A proline in a loop of the O-methyltransferase YrrM lay at the center of this site, with four side chains of the starting antibody Fv packed around it. Every structure here was computed, and every change in binding was a prediction rather than a measurement.

Target: MIFNKADKVLREIEKAAEAQNKPGNVALPIIGREKGTVLENIIKEAKPDAVLEIGTLVGYSAILMAKNMKKGKIVTIEFNSRNFEAAKLNIERAGFRDKIEVMNGDALKIVPNLEDEFDMVFIDAEKKDYFKYLKAAEPKTTKNATVVADNAKRFANDMKDFLDYVRNSGNYRSELRDFGADGVEVSRRIR

Starting Fv: VH: EVKLEESGGGLVQPGGSLKLSCAASGFTSGYYALSWVRQTPDKRLELVAATNDDKDDKYYPDSVKGRFTISRDRAKNTLYLQMSSLKSEDTAMYYCTRMDYSHREQSPYWGQGTLVTVSA VL: DIVMTQSQKFMSTSVGDRVTVTCKASQNVFQFVAWYQQKPGQSPKGLIYSASYRFSGVPDRFIGSGSGTDFTLTISNVQSGDLAEYFCQQIFSQPNTFGAGTKLELK

Backbone model:
């Protein structure tokens, strides 16, 4: 029942994105099915109890993560108020109102004031700000937390400071999960 | 400084062909969309070709479908419009457009245009 | 095709005034409307996207509103630099059609 609801909502969002992403129209850049499978596998491996997502968009990734978590909670932050309202509706329709908390605002202002501690952070927002998002979230992470960064191949140049830090600082063990057109950086906190 | 610069316009006879170019410079990476929009002498605006950044999908309205082809050279950061079987109705200023997307804002860019005149 | 109608071809105003430009879609386009400004001899410049969000660098006196079929661009405290032609565009459905324009002139 819940899997049927969540899968239906995910398919509806995918269809809307396909229609909206036609040339000339305003794009809706959800992660989609291919990248979604990578994210599902990361969730199954890490088995997080508390996820922070920066960049909700319309809730596709949050619903996908929640569907693959037997327990735990997701806090997700969206800057754009219209996307925020769409995400709230989609999350409720997917049956995840109690599992996913959506907040509207600037993640750099919201994250420092969160009282939660997270064992996973998923970053999928402004690409040039990934390092700022990580630094804001880092005090809110557990030991051995997993940091997941979308678009780490396609937009590597925009997030060069973030990639240098997670790969070379000694604070993380990091790897790129490359699937051709793009990749997801997965970084496990070790200090 | 970001810049779109069209070229290749000129005077051509009906039935003729012309290839427009749009050189892009100063853009950072990100999601974006590319299109050609024309403005006819009566000031009306019409999108005549569009394409996506990460897919090779292309769109043409019925007014130019089969006659116009949008293409790009990613290495040169250049967008093209190949026009054939030109008609007097195709007389217009042709603008290259780019819409950059970020999670905070959208940024539209228009070039200065290149004039195409189709006259016998 | 979705027809975008700007019923006023010309609008007269004075510096300091408040003016409202209207745009009506022939069918529901939700919030997917953009507004552009074109000064004589220049290419169009973006003002508003998604009906109500200003593009970067656009002054606060440009206010977009509407959803569905009825859209407005309001210019408060009109300045001489605002005397231009204004176009709406729907970006919901292919082809992404434009309105015919509204020219804002001094009285």
């Amino acid at each position: 029942m819940i899997f049927n609801k969540a899968d239906k909502v995910l398919r509806e969002i995918e269809k809307a994105a396909e229609a909206q992403n036609k040339p000339g129209n305003v794009a809706l850049p959800i992660i989609g099915r291919e990248k979604g499978t990578v994210l599902e596998n990361i969730i199954k491996e890490a088995k997080p109890d508390a996820v922070l997502e920066i960049g909700t968009l319309v809730g596709y990734s949050a619903i996908l993560m929640a569907k693959n978590m037997k327990k735990g909670k997701i806090v997700t932050i969206e800057f754009n108020s219209r996307n925020f309202e769409a995400a709230k509706l989609n999350i409720e329709r997917a049956g995840f109102r109690d599992k996913i908390e959506v907040m509207n605002g600037d993640a750099l202002k919201i994250v420092p004031n969160l009282e939660d501690e997270f064992d996973m952070v998923f970053i999928d927002a402004e690409k040039k700000d990934y390092f700022k998002y990580l630094k804001a979230a880092e005090p809110k992470t557990t030991k051995n937390a997993t940091v997941v960064a979308d678009n780490a191949k396609r937009f590597a140049n925009d997030m060069k400071d973030f990639l240098d830090y997670v790969r070379n600082s000694g604070n993380y063990r990091s790897e790129l999960r490359d699937f051709g057109a793009d990749g997801v950086e997965v970084s496990r906190r070790i200090r | 400084e970001v810049k779109l610069e069209e070229s290749g316009g000129g005077l051509v006879q009906p039935g003729g062909s012309l290839k427009l170019s749009c050189a892009a410079s100063g853009f950072t990476s990100g999601y974006y969309a590319l299109s050609w929009v024309r403005q006819t002498p009566d000031k009306r605006l019409e999108l005549v070709a569009a394409t996506n950044d990460d897919k090779d999908d292309k769109y043409y309205p019925d007014s130019v479908k089969g006659r116009f082809t949008i293409s790009r050279d990613r290495a040169k950061n250049t967008l093209y419009l190949q026009m054939s079987s030109l008609k007097s109705e195709d007389t217009a200023m042709y603008y290259c457009t780019r819409m950059d997307y970020s999670h905070r804002e959208q940024s539209p860019y228009w070039g200065q245009g290149t004039l195409v005149t189709v006259s016998a | 095709d979705i027809v975008m109608t700007q019923s006023q071809k010309f609008m007269s105003t004075s510096v300091g005034d408040r003016v409202t430009v209207t745009c009506k879609a022939s069918q529901n386009v939700f919030q997917f409307v953009a507004w552009y400004q074109q000064k004589p001899g220049q290419s169009p410049k973006g003002l508003i996207y998604s009906a109500s969000y200003r593009f970067s660098g656009v002054p606060d006196r440009f206010i977009g509103s509407g959803s569905g079929t009825d859209f407005t661009l309001t210019i408060s405290n009109v300045q001489s630099g605002d005397l231009a032609e204004y176009f709406c565009q729907q970006i919901f459905s292919q082809p992404n059609t434009f309105g015919a324009g509204t020219k804002l002139e001094l009285k």

Antibody residues are marked HC (heavy chain) or LC (light chain) and numbered sequentially along each chain, while unmarked residues belong to the target. The proline, P23, lay in the loop running from N21 to P29. Elsewhere, HC CDR1 and CDR2 reached R154, HC CDR3 met F79 and E126, and LC CDR2 rested on R82. Each step was made on the baseline, the best design up to that point, and compared with it.

## Step 1: HC D53→N and HC D54→V

Both CDR2 aspartates formed salt bridges with R154, and HC D54 also packed against it. With the two replaced, predicted affinity was higher, and this became the baseline.

The pose shifted. HC N53 made a backbone hydrogen bond with R154, HC V54 packed on V26 and I30, and HC Y31 gained V26, L28 and I30. Burying nonpolar surface may have been worth more than salt bridges, which compete with water, though neither substitution could be credited alone.

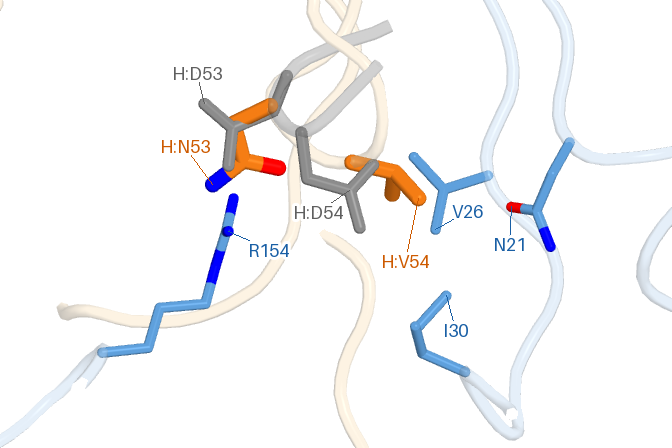
HC D53→N and HC D54→V with N21, V26, I30 and R154, showing old side chains in gray, new ones in orange and target residues in blue. Here and below, any dashes link polar atoms that lie close in one sampled model; the description keeps to bonds found in a majority of the models.

## Step 2: HC N52→R

This CDR2 asparagine hydrogen-bonded to the backbone of K22 and N25 and packed on V26. Arginine was predicted to be helpful and was carried forward.

It bonded to both the backbone and side chain of N21 and lay along N21 and K22, while HC M99 picked up V26. A long side chain tipped with hydrogen-bond donors probably suited this polar end of the loop.

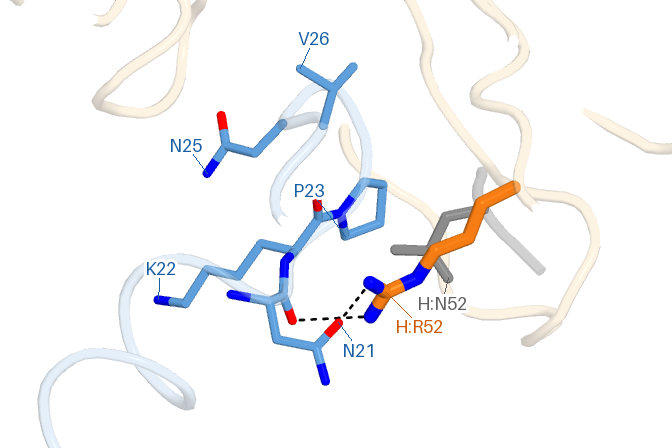
HC N52→R with N21, K22, P23, N25 and V26.

## Step 3: LC F32→W

LC F32, in CDR1, only grazed Q20. Predicted affinity was much lower with tryptophan.

No reliable pose emerged. The larger ring may have crowded neighboring loops, but so faint an original contact did not explain the loss.

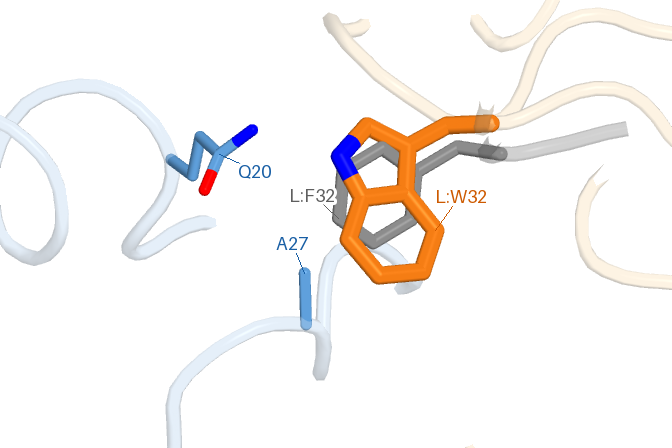
LC F32→W with Q20 and A27.

## Step 4: HC Y31→Q

The CDR1 tyrosine packed on L28, P29 and F155. Changing it to glutamine was predicted to be very harmful.

The variant could not be placed on the target with confidence. A flexible amide was presumably a poor replacement for a flat ring among three nonpolar side chains.

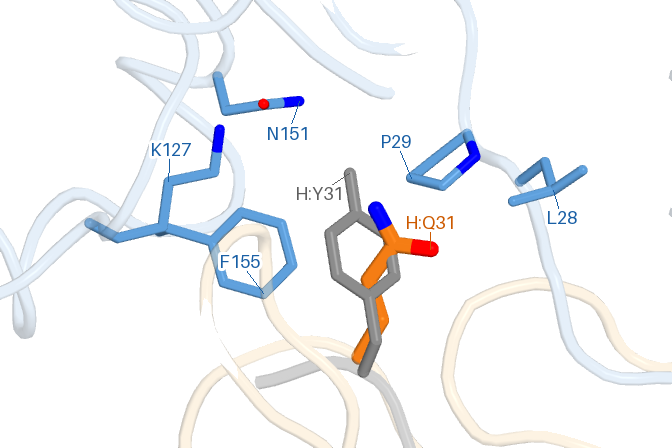
HC Y31→Q with L28, P29, K127, N151 and F155.

## Step 5: HC A50→K

The methyl group of HC A50, at the base of CDR2, sat against P23. Lysine left predicted affinity far lower.

Again the modelled complex was uncertain. There was probably little room beside the proline for a long side chain, and burying its charge would have added to the cost.

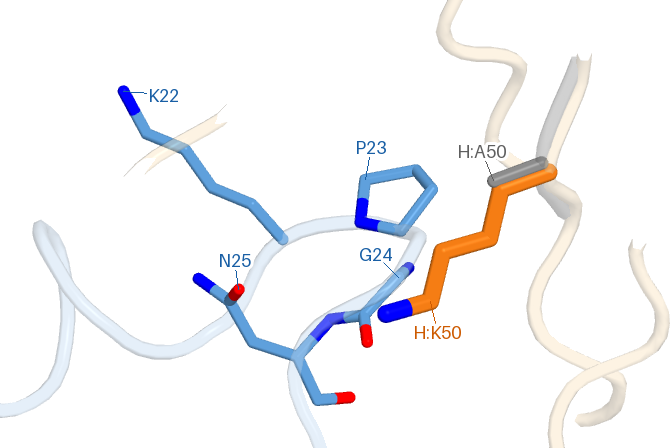
HC A50→K, laid onto the baseline pose, with K22, P23, G24 and N25.

## Step 6: HC R52→F

The arginine from step 2 hydrogen-bonded to N21 and packed on N21 and K22. Phenylalanine was predicted to be strongly harmful, so arginine stayed.

The ring covered N21, K22 and P23 but could form neither hydrogen bond. Since asparagine and arginine had both bonded to the loop, this position appeared to need a donor, with packing alone insufficient.

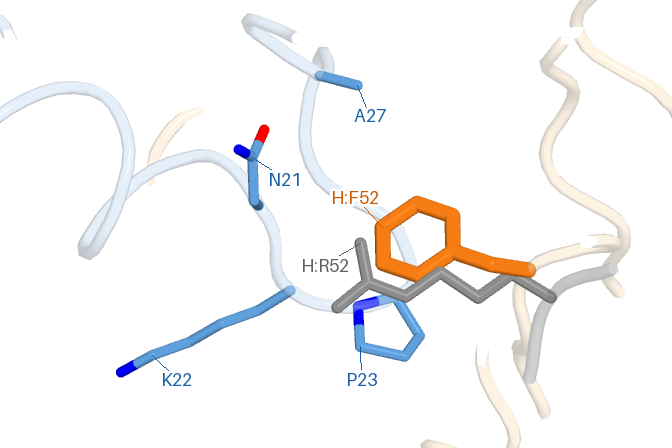
HC R52→F with N21, K22, P23 and A27.

## Step 7: HC T51→W and HC Y101→W

HC T51 in CDR2 brushed P23, and HC Y101 in CDR3 packed on V26, A27 and L28. The two tryptophans gave a lower predicted affinity.

In a shifted pose, HC W101 added P29, R82 and a hydrogen bond to the A27 backbone, while HC W51 found no lasting contact. HC R52 lost its bond to the N21 backbone. The added bulk may have displaced CDR2, offsetting the wider contact in CDR3.

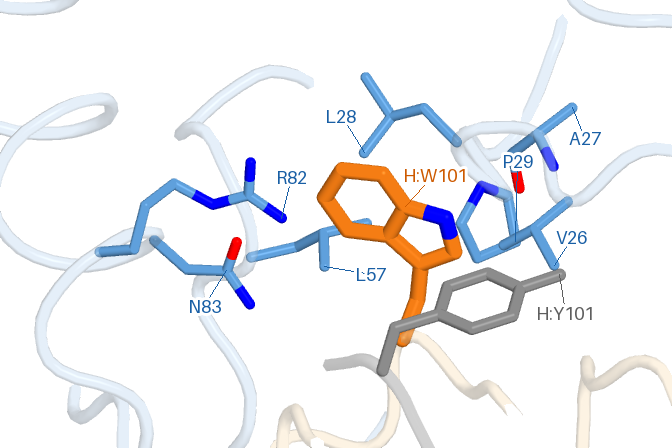
HC Y101→W, with the baseline laid onto the new pose, beside V26, A27, L28, P29, L57, R82 and N83.

## Step 8: HC H103→Y and LC F92→L

Both residues lay in CDR3 loops. HC H103 packed on L28, A125 and E126 and made a backbone hydrogen bond with E126, while LC F92 rested on Q20. Together the substitutions were predicted to be very harmful.

No dependable pose remained. Tyrosine may have been too large for the histidine's niche, or leucine may have covered Q20 poorly, and the two effects could not be separated.

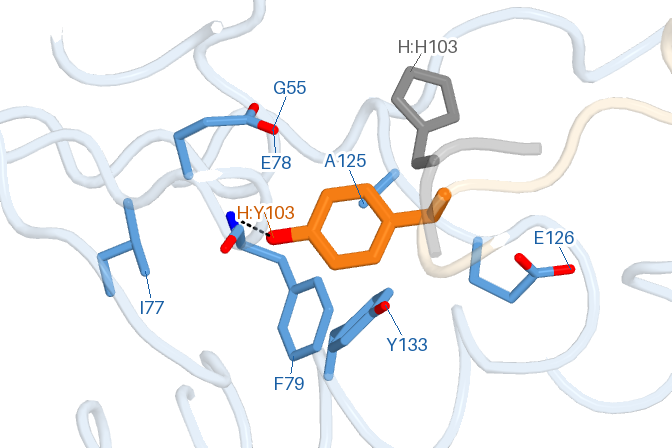
HC H103→Y with G55, I77, E78, F79, A125, E126 and Y133.

## Step 9: HC R104→P and LC F32→S

HC R104, in CDR3, packed on F79 and E126, formed a salt bridge with D106 and made a backbone hydrogen bond with E126. LC F32 had only its faint contact with Q20. Predicted affinity was lower for this pair.

The antibody took a different pose, with HC P104 on K109 and I110 and LC S32 bonded to the P112 backbone. Proline removes the charge and restricts the backbone, which may have undone the original fit.

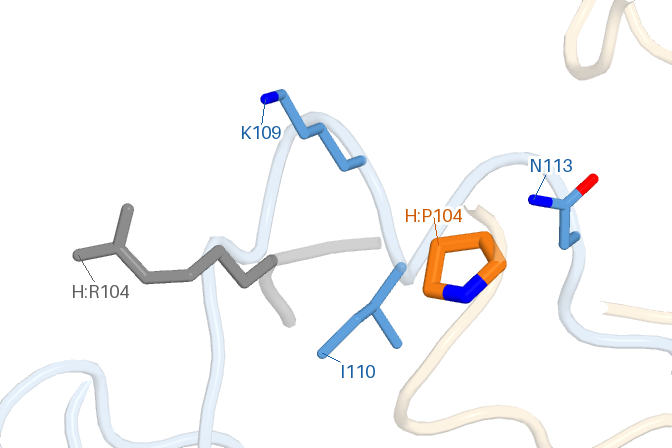
HC R104→P, with the baseline laid onto the new pose, beside K109, I110 and N113.

## Step 10: LC Q94→L and LC N96→Q

In CDR3, LC Q94 packed on K22 and hydrogen-bonded to the P23 backbone, and LC N96 packed on G24 and bonded to N25. The double substitution made predicted affinity much lower.

The pose moved and both bonds vanished. LC L94 kept only the K22 packing, and LC Q96 skimmed P23, G24 and N25. The loop seemed to need polar partners of the proper length.

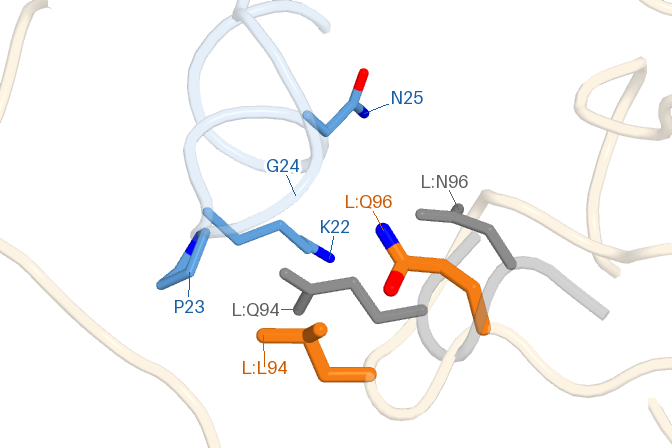
LC Q94→L and LC N96→Q with K22, P23, G24 and N25.

## Step 11: HC Y101→N and LC F92→N

These rings packed on V26 through L28 and on Q20, respectively. Exchanging both for asparagine was predicted to be harmful.

HC N101 retained V26 and L28 and bonded to the V26 backbone, but LC N92 scarcely reached Q20 or K22. HC S102 and HC H103 both lost their bonds with E126. One new hydrogen bond apparently did not repay the smaller packing surface and loosened CDR3.

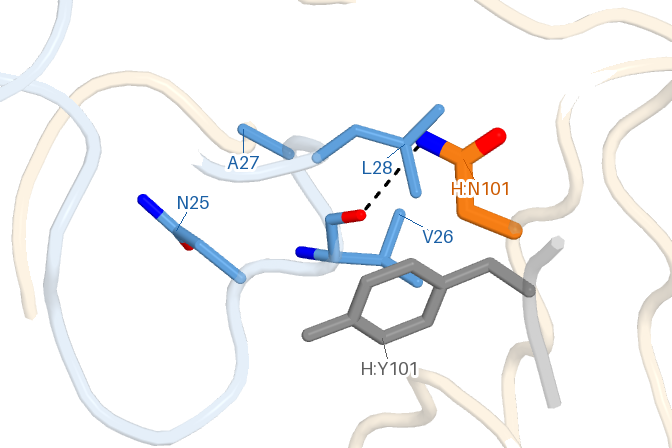
HC Y101→N with N25, V26, A27 and L28.

## Step 12: LC Q31→K and LC S52→K

LC Q31 in CDR1 packed on R82, which LC S52 in CDR2 touched lightly. With two lysines, predicted affinity was far lower.

Neither kept a steady contact with the target. Repulsion was the likely reason, since both placed positive charge near an arginine.

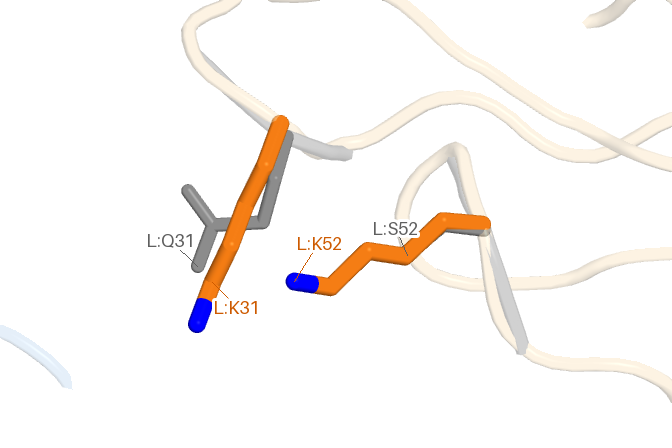
LC Q31→K and LC S52→K, with the baseline laid onto the new pose and no target residue near enough to draw.

## Step 13: HC R104→Y and LC N96→S

HC R104 engaged F79, D106 and E126, while LC N96 held G24 and N25. This combination was predicted to be severely harmful.

HC Y104 kept the packing and bonded to D129 and Y133, but the salt bridge was gone. LC S96 made no consistent contact, probably being too short. Either loss could have driven the result.

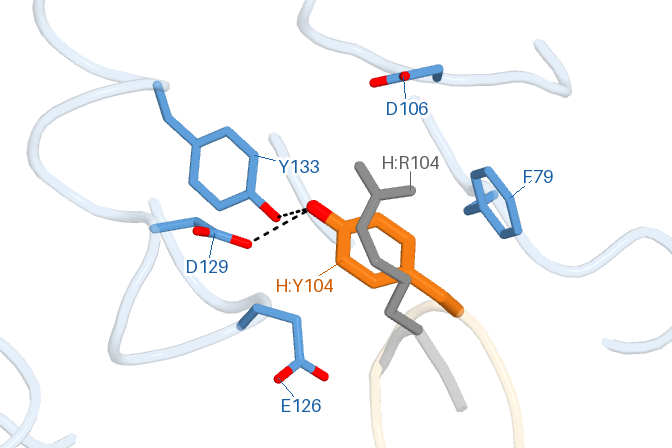
HC R104→Y with F79, D106, E126, D129 and Y133.

## Step 14: LC Y53→V and LC N96→F

LC Y53, in CDR2, hydrogen-bonded to S81 and packed on R82, and LC N96 bonded to N25 beside G24. Predicted affinity came out lower, leaving the step 2 design as the baseline.

LC V53 still met R82, and LC F96 packed on G24 and N25. Each had given up a hydrogen bond, plausibly leaving a polar target group without its partner.

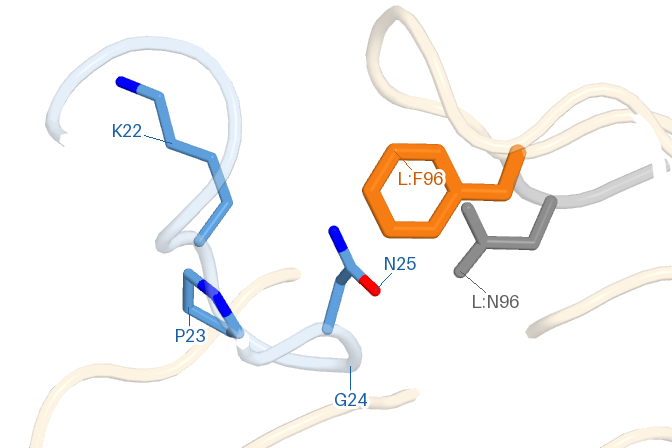
LC N96→F with K22, P23, G24 and N25.

## Step 15: HC M99→D and LC F32→I

HC M99, at the start of CDR3, packed on V26, and LC F32 still just reached Q20. The pair was predicted to be helpful and became the baseline.

HC D99 stayed on V26, and LC I32 remained marginal at Q20, so their own contacts did not explain the gain. The pose shifted, however, and HC S29 gained packing on K127, F155 and D158. The benefit may have come from this repositioning, with neither substitution tested alone.

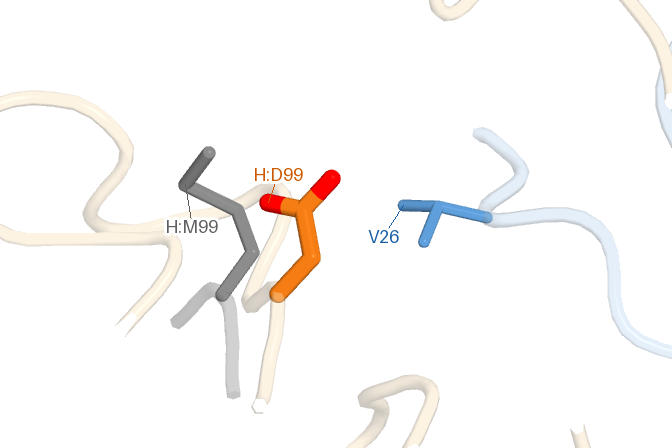
HC M99→D, with the earlier design laid onto the new pose, beside V26.

## Step 16: LC I91→L and LC N96→F

In the new baseline, both CDR3 residues made only glancing contact with N25. Replacing them gave a much lower predicted affinity.

LC L91 was equally peripheral, while LC F96 packed on G24 and N25. Farther away, HC S29 lost K127 and HC Y31 lost a hydrogen bond to R154, suggesting a disturbance across the interface.

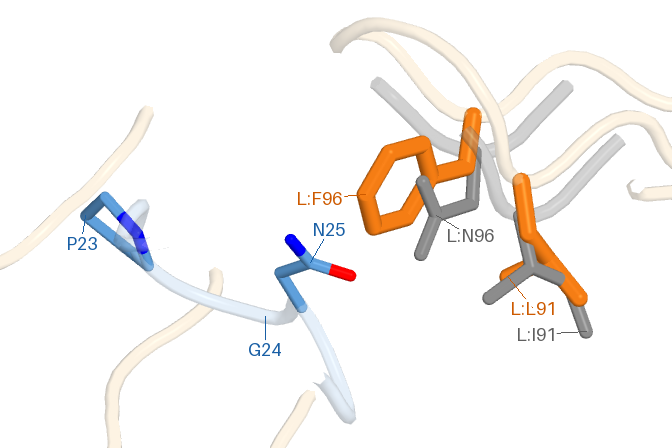
LC I91→L and LC N96→F with P23, G24 and N25.

## Step 17: LC N96→F

Here the asparagine grazing N25 was changed by itself. Phenylalanine was predicted to be very harmful and was not kept.

The ring again packed on G24 and N25, while HC S29 lost K127 and F155 and HC Y31 lost its R154 bond. This substitution was therefore enough to account for step 16. Its local packing seemed to come at the expense of the HC CDR1 contacts.

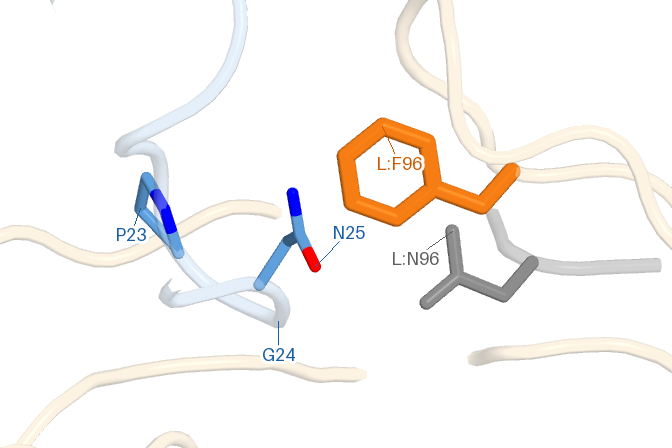
LC N96→F with P23, G24 and N25.

## The resulting design

The best design overall came from step 15 and carried HC N52→R, HC D53→N, HC D54→V, HC M99→D and LC F32→I. Its predicted affinity was far higher than that of the starting Fv, and its interface was modelled with confidence.

Final Fv: VH: EVKLEESGGGLVQPGGSLKLSCAASGFTSGYYALSWVRQTPDKRLELVAATRNVKDDKYYPDSVKGRFTISRDRAKNTLYLQMSSLKSEDTAMYYCTRDDYSHREQSPYWGQGTLVTVSA VL: DIVMTQSQKFMSTSVGDRVTVTCKASQNVFQIVAWYQQKPGQSPKGLIYSASYRFSGVPDRFIGSGSGTDFTLTISNVQSGDLAEYFCQQIFSQPNTFGAGTKLELK

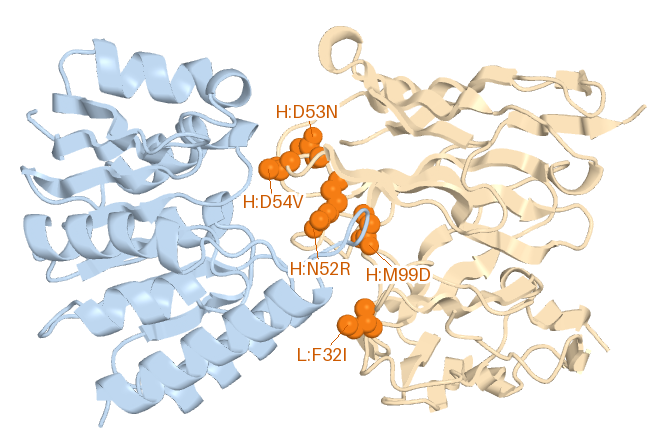
The whole final complex, with the target in pale blue, the antibody in pale orange and the side chains that differed from the start as orange spheres.

## What the predictions favored

Along the polar stretch from N21 to N25, the predictions favored hydrogen-bonding partners: arginine at HC 52, glutamine at LC 94 and asparagine at LC 96, with a small residue at HC 50. Every variant that replaced LC N96 had lower predicted affinity, even once its direct contact had become faint.

On the nonpolar stretch from V26 to P29, they favored aromatic rings. HC Y31 spanned P29 and F155 while bonding to N151 and R154, and HC Y101 covered V26 through P29 and L57 while bonding to R82. Neutral residues at HC 53 and 54 were preferred, as a pair, to the two aspartates. HC H103 at E126 and LC Y53 at S81 and R82 also carried the final interface, though both were changed only in pairs.

The predictions argued against lysines near R82 or at HC 50, phenylalanine at HC 52 or LC 96, and tryptophan at LC 32. Added packing at the polar end of the loop was repeatedly a poor trade when it cost hydrogen bonds there or elsewhere.